Reading the interface between a nanobody and ribosomal protein bS16

The target, bacterial small ribosomal subunit protein bS16: MVKIRLTRVGAKNKPAYRIVAMDSREPRDGKHLEILGFYDPKTDPATIQLKEERILYWLSQGAQPTDTVLSILKRYGVWDKFLAMKKSAKSSA

The starting nanobody: QVQLQESGGGLVQAGGSLRLSCAASGRIFSIDSMGWYRQAPGKERELVATILSSGLPLYADSVRGRFTIARDNAKNTVYLQMNSLNPEDTAVYYCNANIRVPGSPLYTPYWGQGTQVTVSS

Modelled complex:
Amino acid sequence: MVKIRLTRVGAKNKPAYRIVAMDSREPRDGKHLEILGFYDPKTDPATIQLKEERILYWLSQGAQPTDTVLSILKRYGVWDKFLAMKKSAKSSA
Amino acid sequence: QVQLQESGGGLVQAGGSLRLSCAASGRIFSIDSMGWYRQAPGKERELVATILSSGLPLYADSVRGRFTIARDNAKNTVYLQMNSLNPEDTAVYYCNANIRVPGSPLYTPYWGQGTQVTVSS
Repeated sequence: MVKIRLTRVGAKNKPAYRIVAMDSREPRDGKHLEILGFYDPKTDPATIQLKEERILYWLSQGAQPTDTVLSILKRYGVWDKFLAMKKSAKSSA
Repeated sequence: QVQLQESGGGLVQAGGSLRLSCAASGRIFSIDSMGWYRQAPGKERELVATILSSGLPLYADSVRGRFTIARDNAKNTVYLQMNSLNPEDTAVYYCNANIRVPGSPLYTPYWGQGTQVTVSS
């Protein structure tokens, strides 16, 4: 199963994260399939960078975002795009 | 520095039409997606329409068939033609674009300040 999750890249007490697609069988620090973005909550406003097309691709393939990633995707509008894409595909079927 | 500027909002009678525009300006290398979200008082923000870098338009069910999104890449501008407006379309409409600036490897989402659309019966 593929998950979309955060992996920490900052120093201790200085959190910054990559958003990654990853096989759920891999350990937390294991090999990821693709880097999908970056999230740094320490800045104001928080720094966010997203490979939107690649996130939508992995979601369409059944990848499961963690609760934290899902919250980010909703906040920055990507989740609504995924839902609209699913409805569009279903209508054409 | 990147800025999104909405225009075209206003007051319109039910059954009427409006055309929203949103222009992106500043240091722009490329734009991935452009589109519109809206938020009515007391409700969560919702997608209205977006057009992906592939040219694929996506619409919320509530506006499909009434609204048309189009994009002019030469001007970094997105347009939303809103026809057959009804009072449920009343909201602040926010432009949204996923933009890559020079020197960045990734796209960053940007939001406009919003433009009010009010549909009276």

The target site comprises strand residues L36 to F38 and I48 to K51, helix residues E52, E53 and L56, and a mostly helical stretch from K74 to K87. Numbering is sequential along each chain, with no antibody scheme, and all mutations are in the binder. Every structure and outcome here is a computed prediction, untested by experiment.

Problem. D32 in CDR1 rests against target E53, near the negative charges of both E52 and E53. What does D32E do?

Solution. It comes out far ahead in the prediction and is kept. E32 packs against both target glutamates and hydrogen bonds to their backbone. The like charges remain close, so the benefit probably comes from the longer side chain's reach.

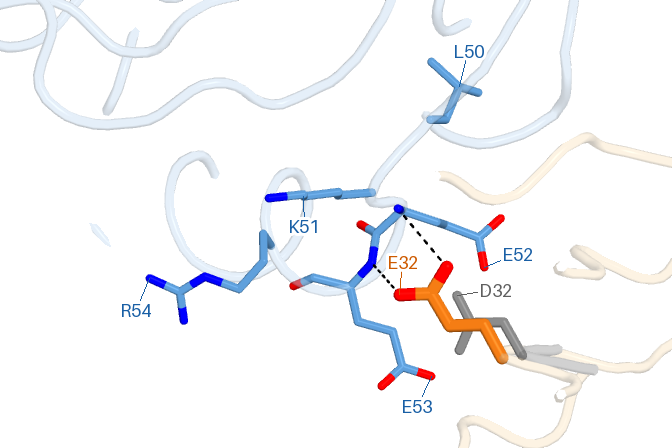
D32E beside target E52 and E53, with the old side chain gray, the new one orange and target residues blue. Dashes in these pictures mark polar contacts in a single prediction; the text follows the consensus of the predictions, so the two can differ.

Problem. L52 in CDR2 grazes target E53 and L56. In CDR3, Y107 bonds backbone to backbone with target L50, and T108 brushes I48 and Q49. How do L52R, Y107T and T108F fare together?

Solution. They rank far worse. The variant has no reliable pose, so contacts cannot identify the cause.

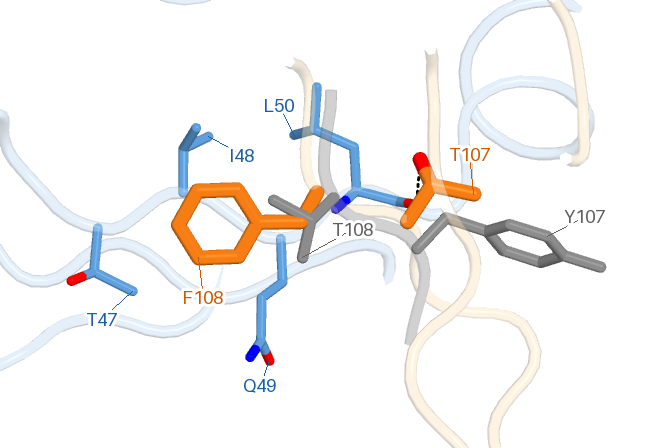
Y107T and T108F near target I48, Q49 and L50.

Problem. L58 in CDR2 lies against target A84 and M85. In CDR3, L106 covers target G37, Q49 and K51, and P109 meets I48. What follows from L58I, L106R and P109Y?

Solution. The calculation disfavors them. Y109 reaches further across the target and hydrogen bonds to E52, but R106 gives up target G37 and K51, and I58 trades A84 for K81. Binder E32 also stops packing on target E53. These losses may outweigh the tyrosine's gains.

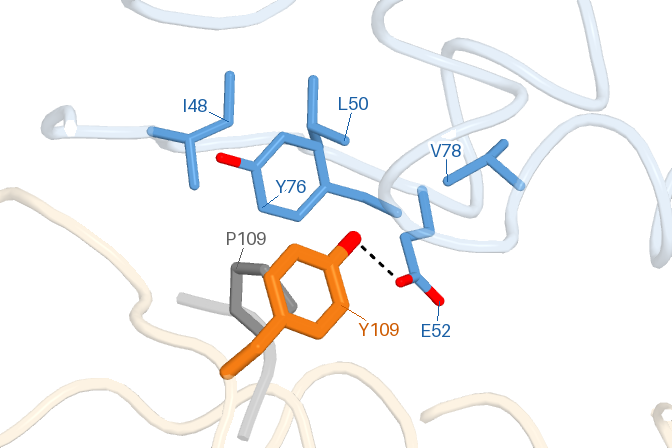
P109Y among target I48, L50, E52 and Y76.

Problem. E32 holds the backbone of target E52 and E53, its neighbor S33 hydrogen bonds to target E52 and K81, and N98 in CDR3 bonds to the target L50 backbone. What about E32Q, S33L and N98R?

Solution. The variant falls far behind in the prediction, with no dependable pose. Leucine cannot supply serine's side-chain hydrogen bonds, though any of these mutations could be responsible.

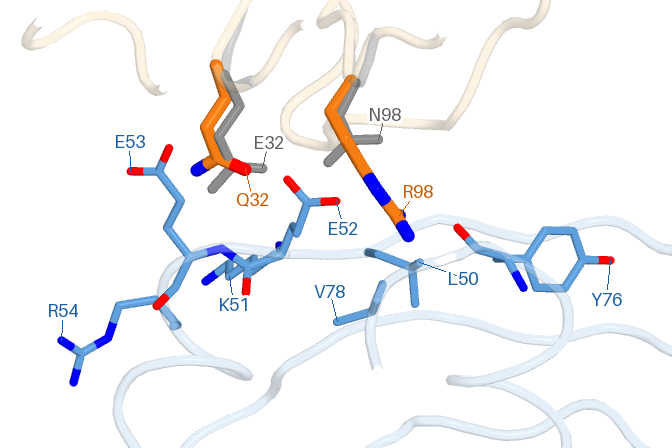
E32Q and N98R, laid onto the earlier design's pose, near target L50, E52 and E53.

Problem. L52 only skims target E53 and L56, while R100 and P105 in CDR3 have no lasting partner. Do L52M, R100Q and P105E change the picture?

Solution. The variant is predicted to bind better and becomes the best design so far. M52 settles against target E53, and E105 comes just within reach of target K51. Flexible packing and a more negative loop near that lysine may both help.

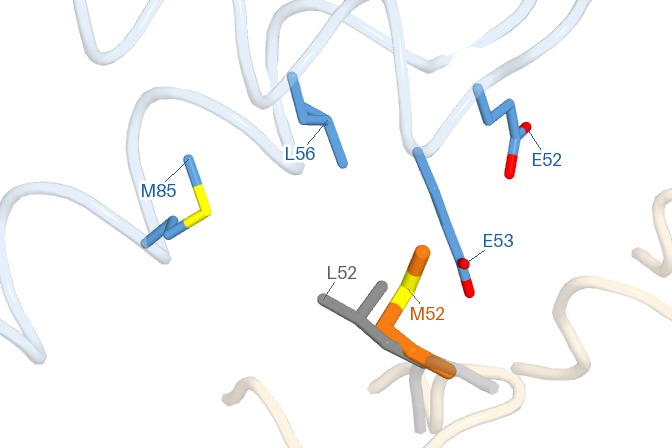
L52M near target E52, E53 and L56.

Problem. S53 in CDR2 hydrogen bonds to target E53, L58 touches target M85, and L106 spans G37, Q49 and K51. Where do S53A, L58F and L106I lead?

Solution. They rank far worse. A53 loses the hydrogen bonds, and I106 loses target G37. F58 spreads over target A84, M85 and S88, but framework R45 and L47 lose bonds to target K74 and D80, suggesting that the binder sits differently.

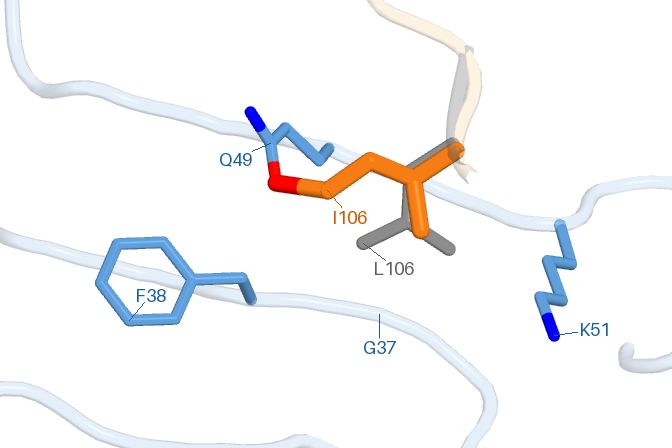
L106I beside target G37, Q49 and K51.

Problem. E32 lies against target E52 and E53, M52 against E53, and L58 against M85. What happens with E32D, M52L and L58I?

Solution. The calculation strongly disfavors the combination. D32 keeps the backbone hydrogen bonds but no longer packs on target E53, so those bonds alone seem insufficient. L52 adds target L56 and I58 adds A84, while binder S33 loses its bond to target K81. The result fits a preference for glutamate at 32 without isolating it.

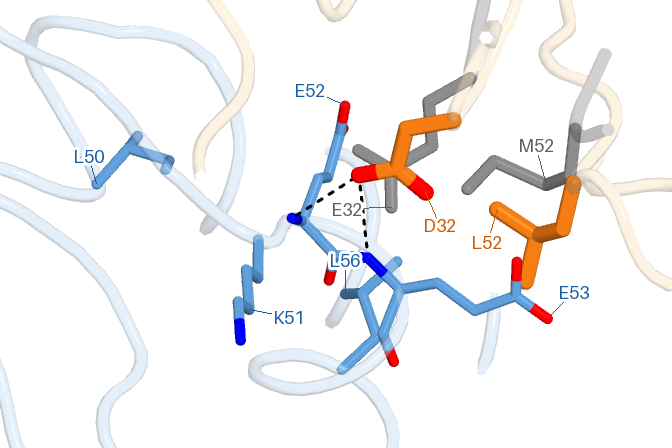
E32D and M52L near target E52, E53 and L56.

Problem. S33 links target E52 and K81 through hydrogen bonds. What is the effect of S33R alone?

Solution. It is predicted to destabilize the complex greatly, and no trustworthy pose emerges. Arginine could pair with a glutamate, but here it is probably too bulky, and it brings positive charge toward target K81.

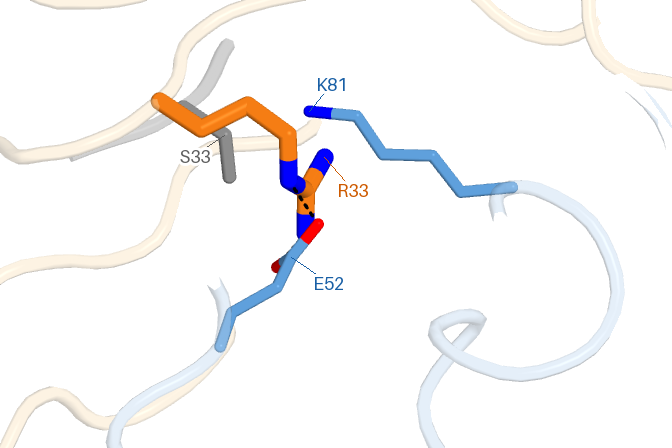
S33R with target E52 and K81.

Problem. S53 hydrogen bonds to target E53, S104 in CDR3 just reaches target Q49, and P109 rests on I48. How does a variant with S53D, S104V and P109V compare?

Solution. It comes out far behind in the prediction. V109 adds target L50 and Y76, and V104 remains marginal. D53 loses the hydrogen bonds and places an acid near target E53, a plausible source of repulsion.

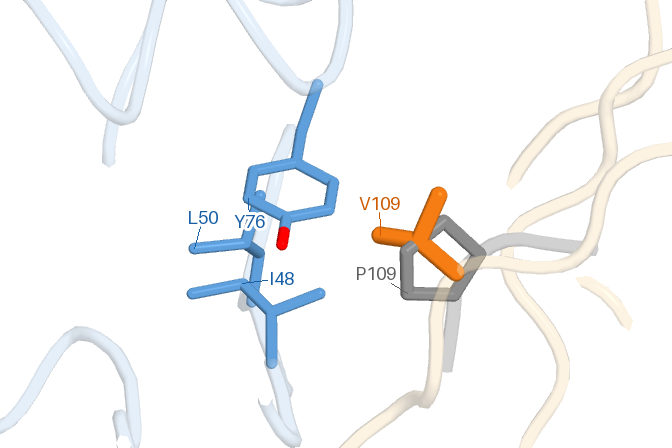
P109V beside target I48, L50 and Y76.

Problem. M52 contacts target E53, Y107 pairs with the target L50 backbone, and P109 contacts I48. What do M52F, Y107E and P109G bring?

Solution. The variant ranks far worse. F52 adds target L56 and E107 keeps the backbone pairing, but G109 has no steady partner, and binder E32 lets go of target E52. Exchanging rigid proline for glycine may loosen CDR3 as well as removing its packing.

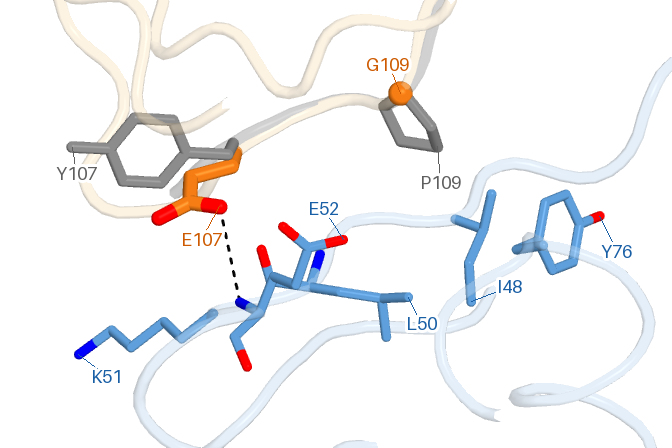
Y107E and P109G near target I48, L50 and Y76.

Problem. P57 in CDR2 has no persistent contact with the target. Does P57I matter?

Solution. The calculation favors it, and it is carried forward. I57 has no steady partner either, but binder M52 now packs on target L56, and binder S54 takes over from S53 in bonding to target E53. Removing proline probably lets the loop settle differently.

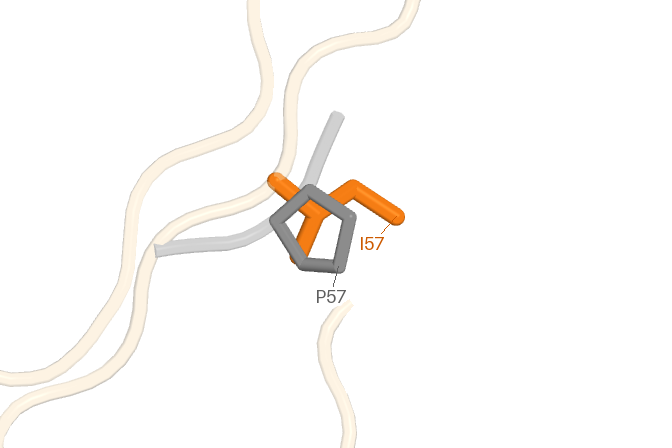
P57I, with no target residue close enough to be drawn.

Problem. S53 now only grazes target E53. N98 bonds to the target L50 backbone and packs on E52, while T108 skims I48 and Q49. What comes of S53K, N98H and T108I?

Solution. They are predicted to stabilize the complex and join the best design so far. K53 and I108 remain peripheral, and H98 keeps the packing but loses the bond. The gains lie elsewhere: binder E105 forms a salt bridge with target K51, binder V101 meets target Q49, and binder L56 meets target M85. The effect may be indirect, and no single mutation can be credited.

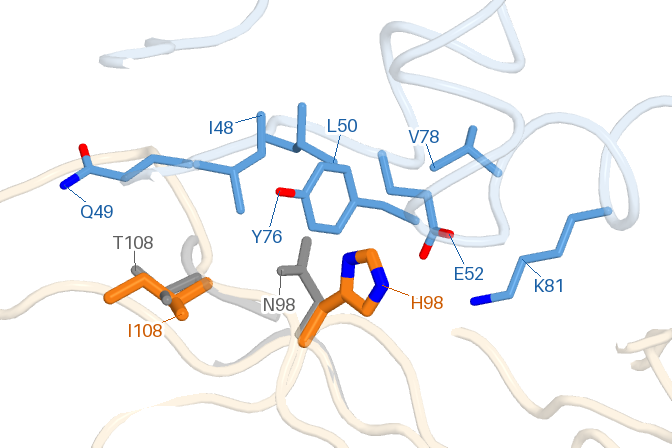
N98H and T108I near target I48, Q49, L50 and E52.

Problem. E32 engages target E52 and E53, S54 hydrogen bonds to E53, and Y107 pairs with the L50 backbone. How are E32L, S54N and Y107F received?

Solution. They land far behind in the prediction, without a credible pose. Leucine's inability to form side-chain hydrogen bonds at 32 is one possible cause.

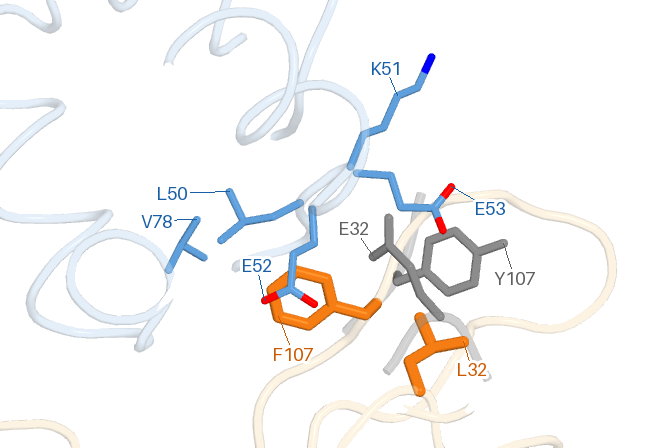
Y107F and E32L near target L50, K51, E52 and E53.

Problem. S33 bonds to target E52 and K81, K53 brushes target E53, and L58 covers K81, A84 and M85. What about S33T, K53S and L58I?

Solution. The ranking is about the same, and the mutations are not kept. T33 preserves both bonds, presumably because it is still small and carries a hydroxyl. S53 bonds to target E53 again, while I58 loses target K81.

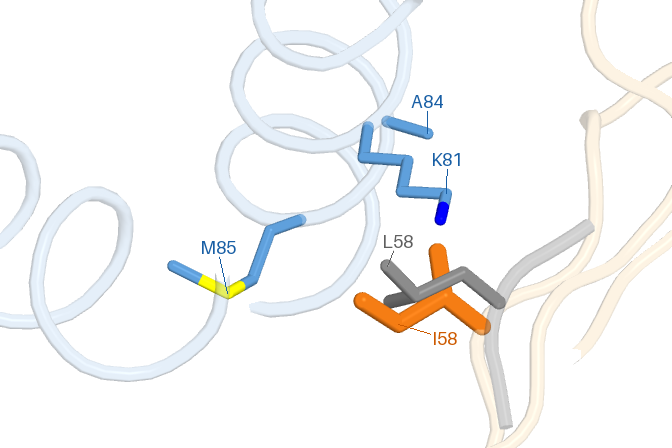
L58I beside target K81, A84 and M85.

Problem. Y59 in CDR2 lightly touches target A84. What does Y59N do?

Solution. The calculation has no clear preference, so Y59 stays. N59 is equally peripheral, suggesting that the ring contributes little.

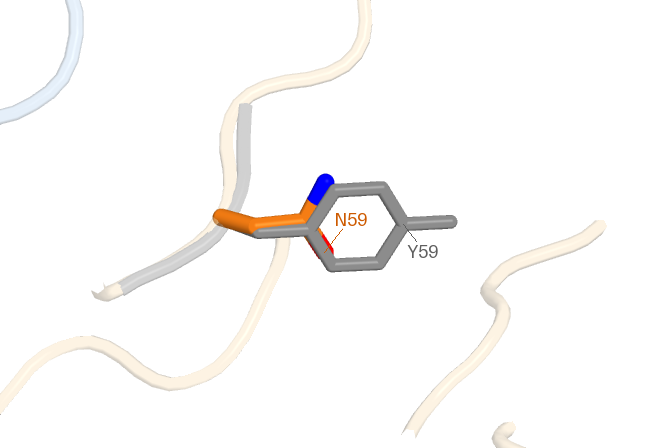
Y59N, with no target residue near enough to be drawn.

Problem. M52 packs against target E52, E53 and L56. How does M52V fare?

Solution. It comes out roughly level, and M52 is retained. V52 makes only glancing contacts, while binder K53 gains a salt bridge with target E53, which may offset the lost packing.

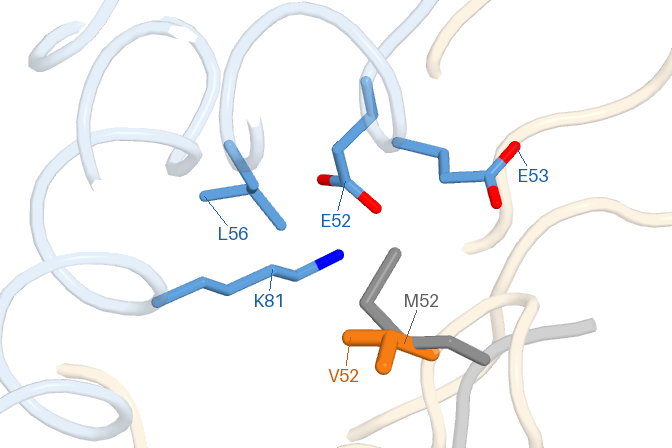
M52V among target E52, E53, L56 and K81.

The best design overall carries D32E, L52M, S53K, P57I, N98H, R100Q, P105E and T108I. It ranks far better than the start, with a confidently predicted interface.

Its sequence: QVQLQESGGGLVQAGGSLRLSCAASGRIFSIESMGWYRQAPGKERELVATIMKSGLILYADSVRGRFTIARDNAKNTVYLQMNSLNPEDTAVYYCNAHIQVPGSELYIPYWGQGTQVTVSS

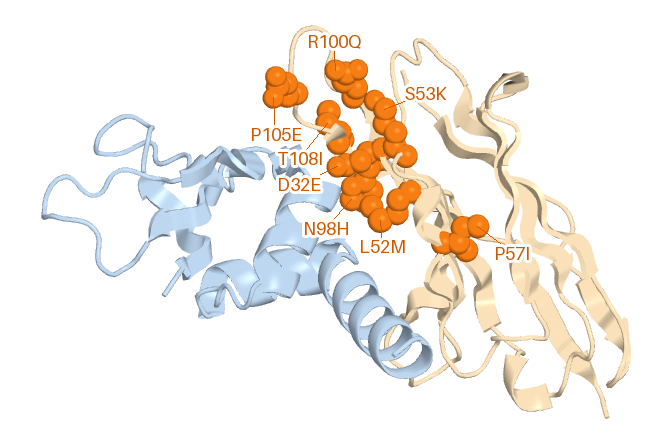
The whole final complex, with the target pale blue, the binder pale orange and side chains that differ from the start as orange spheres.

Around target E52, E53 and K81, the predictions favor glutamate at binder position 32, despite the like charges, and a small hydroxyl side chain at 33. In CDR2 they favor replacing proline 57 with isoleucine, and they accept methionine or valine at 52. Binder S54 bonds to target E53, and binder L56 and L58 give target M85 hydrophobic partners.

Along the target's I48 to K51 strand, the favored design pairs the backbone of binder Y107 with L50, packs with binder V101, L106 and P109, and meets target K51 with an acid at 105. The framework shares the load: Y37, R45, L47, T50, D61 and W111 hold the target's R75 to K87 stretch.

The clearest thing the predictions advise against is arginine at 33. Replacing E32, L106, Y107 or P109 is also disfavored, although those losses all come in combinations and the individual causes remain uncertain.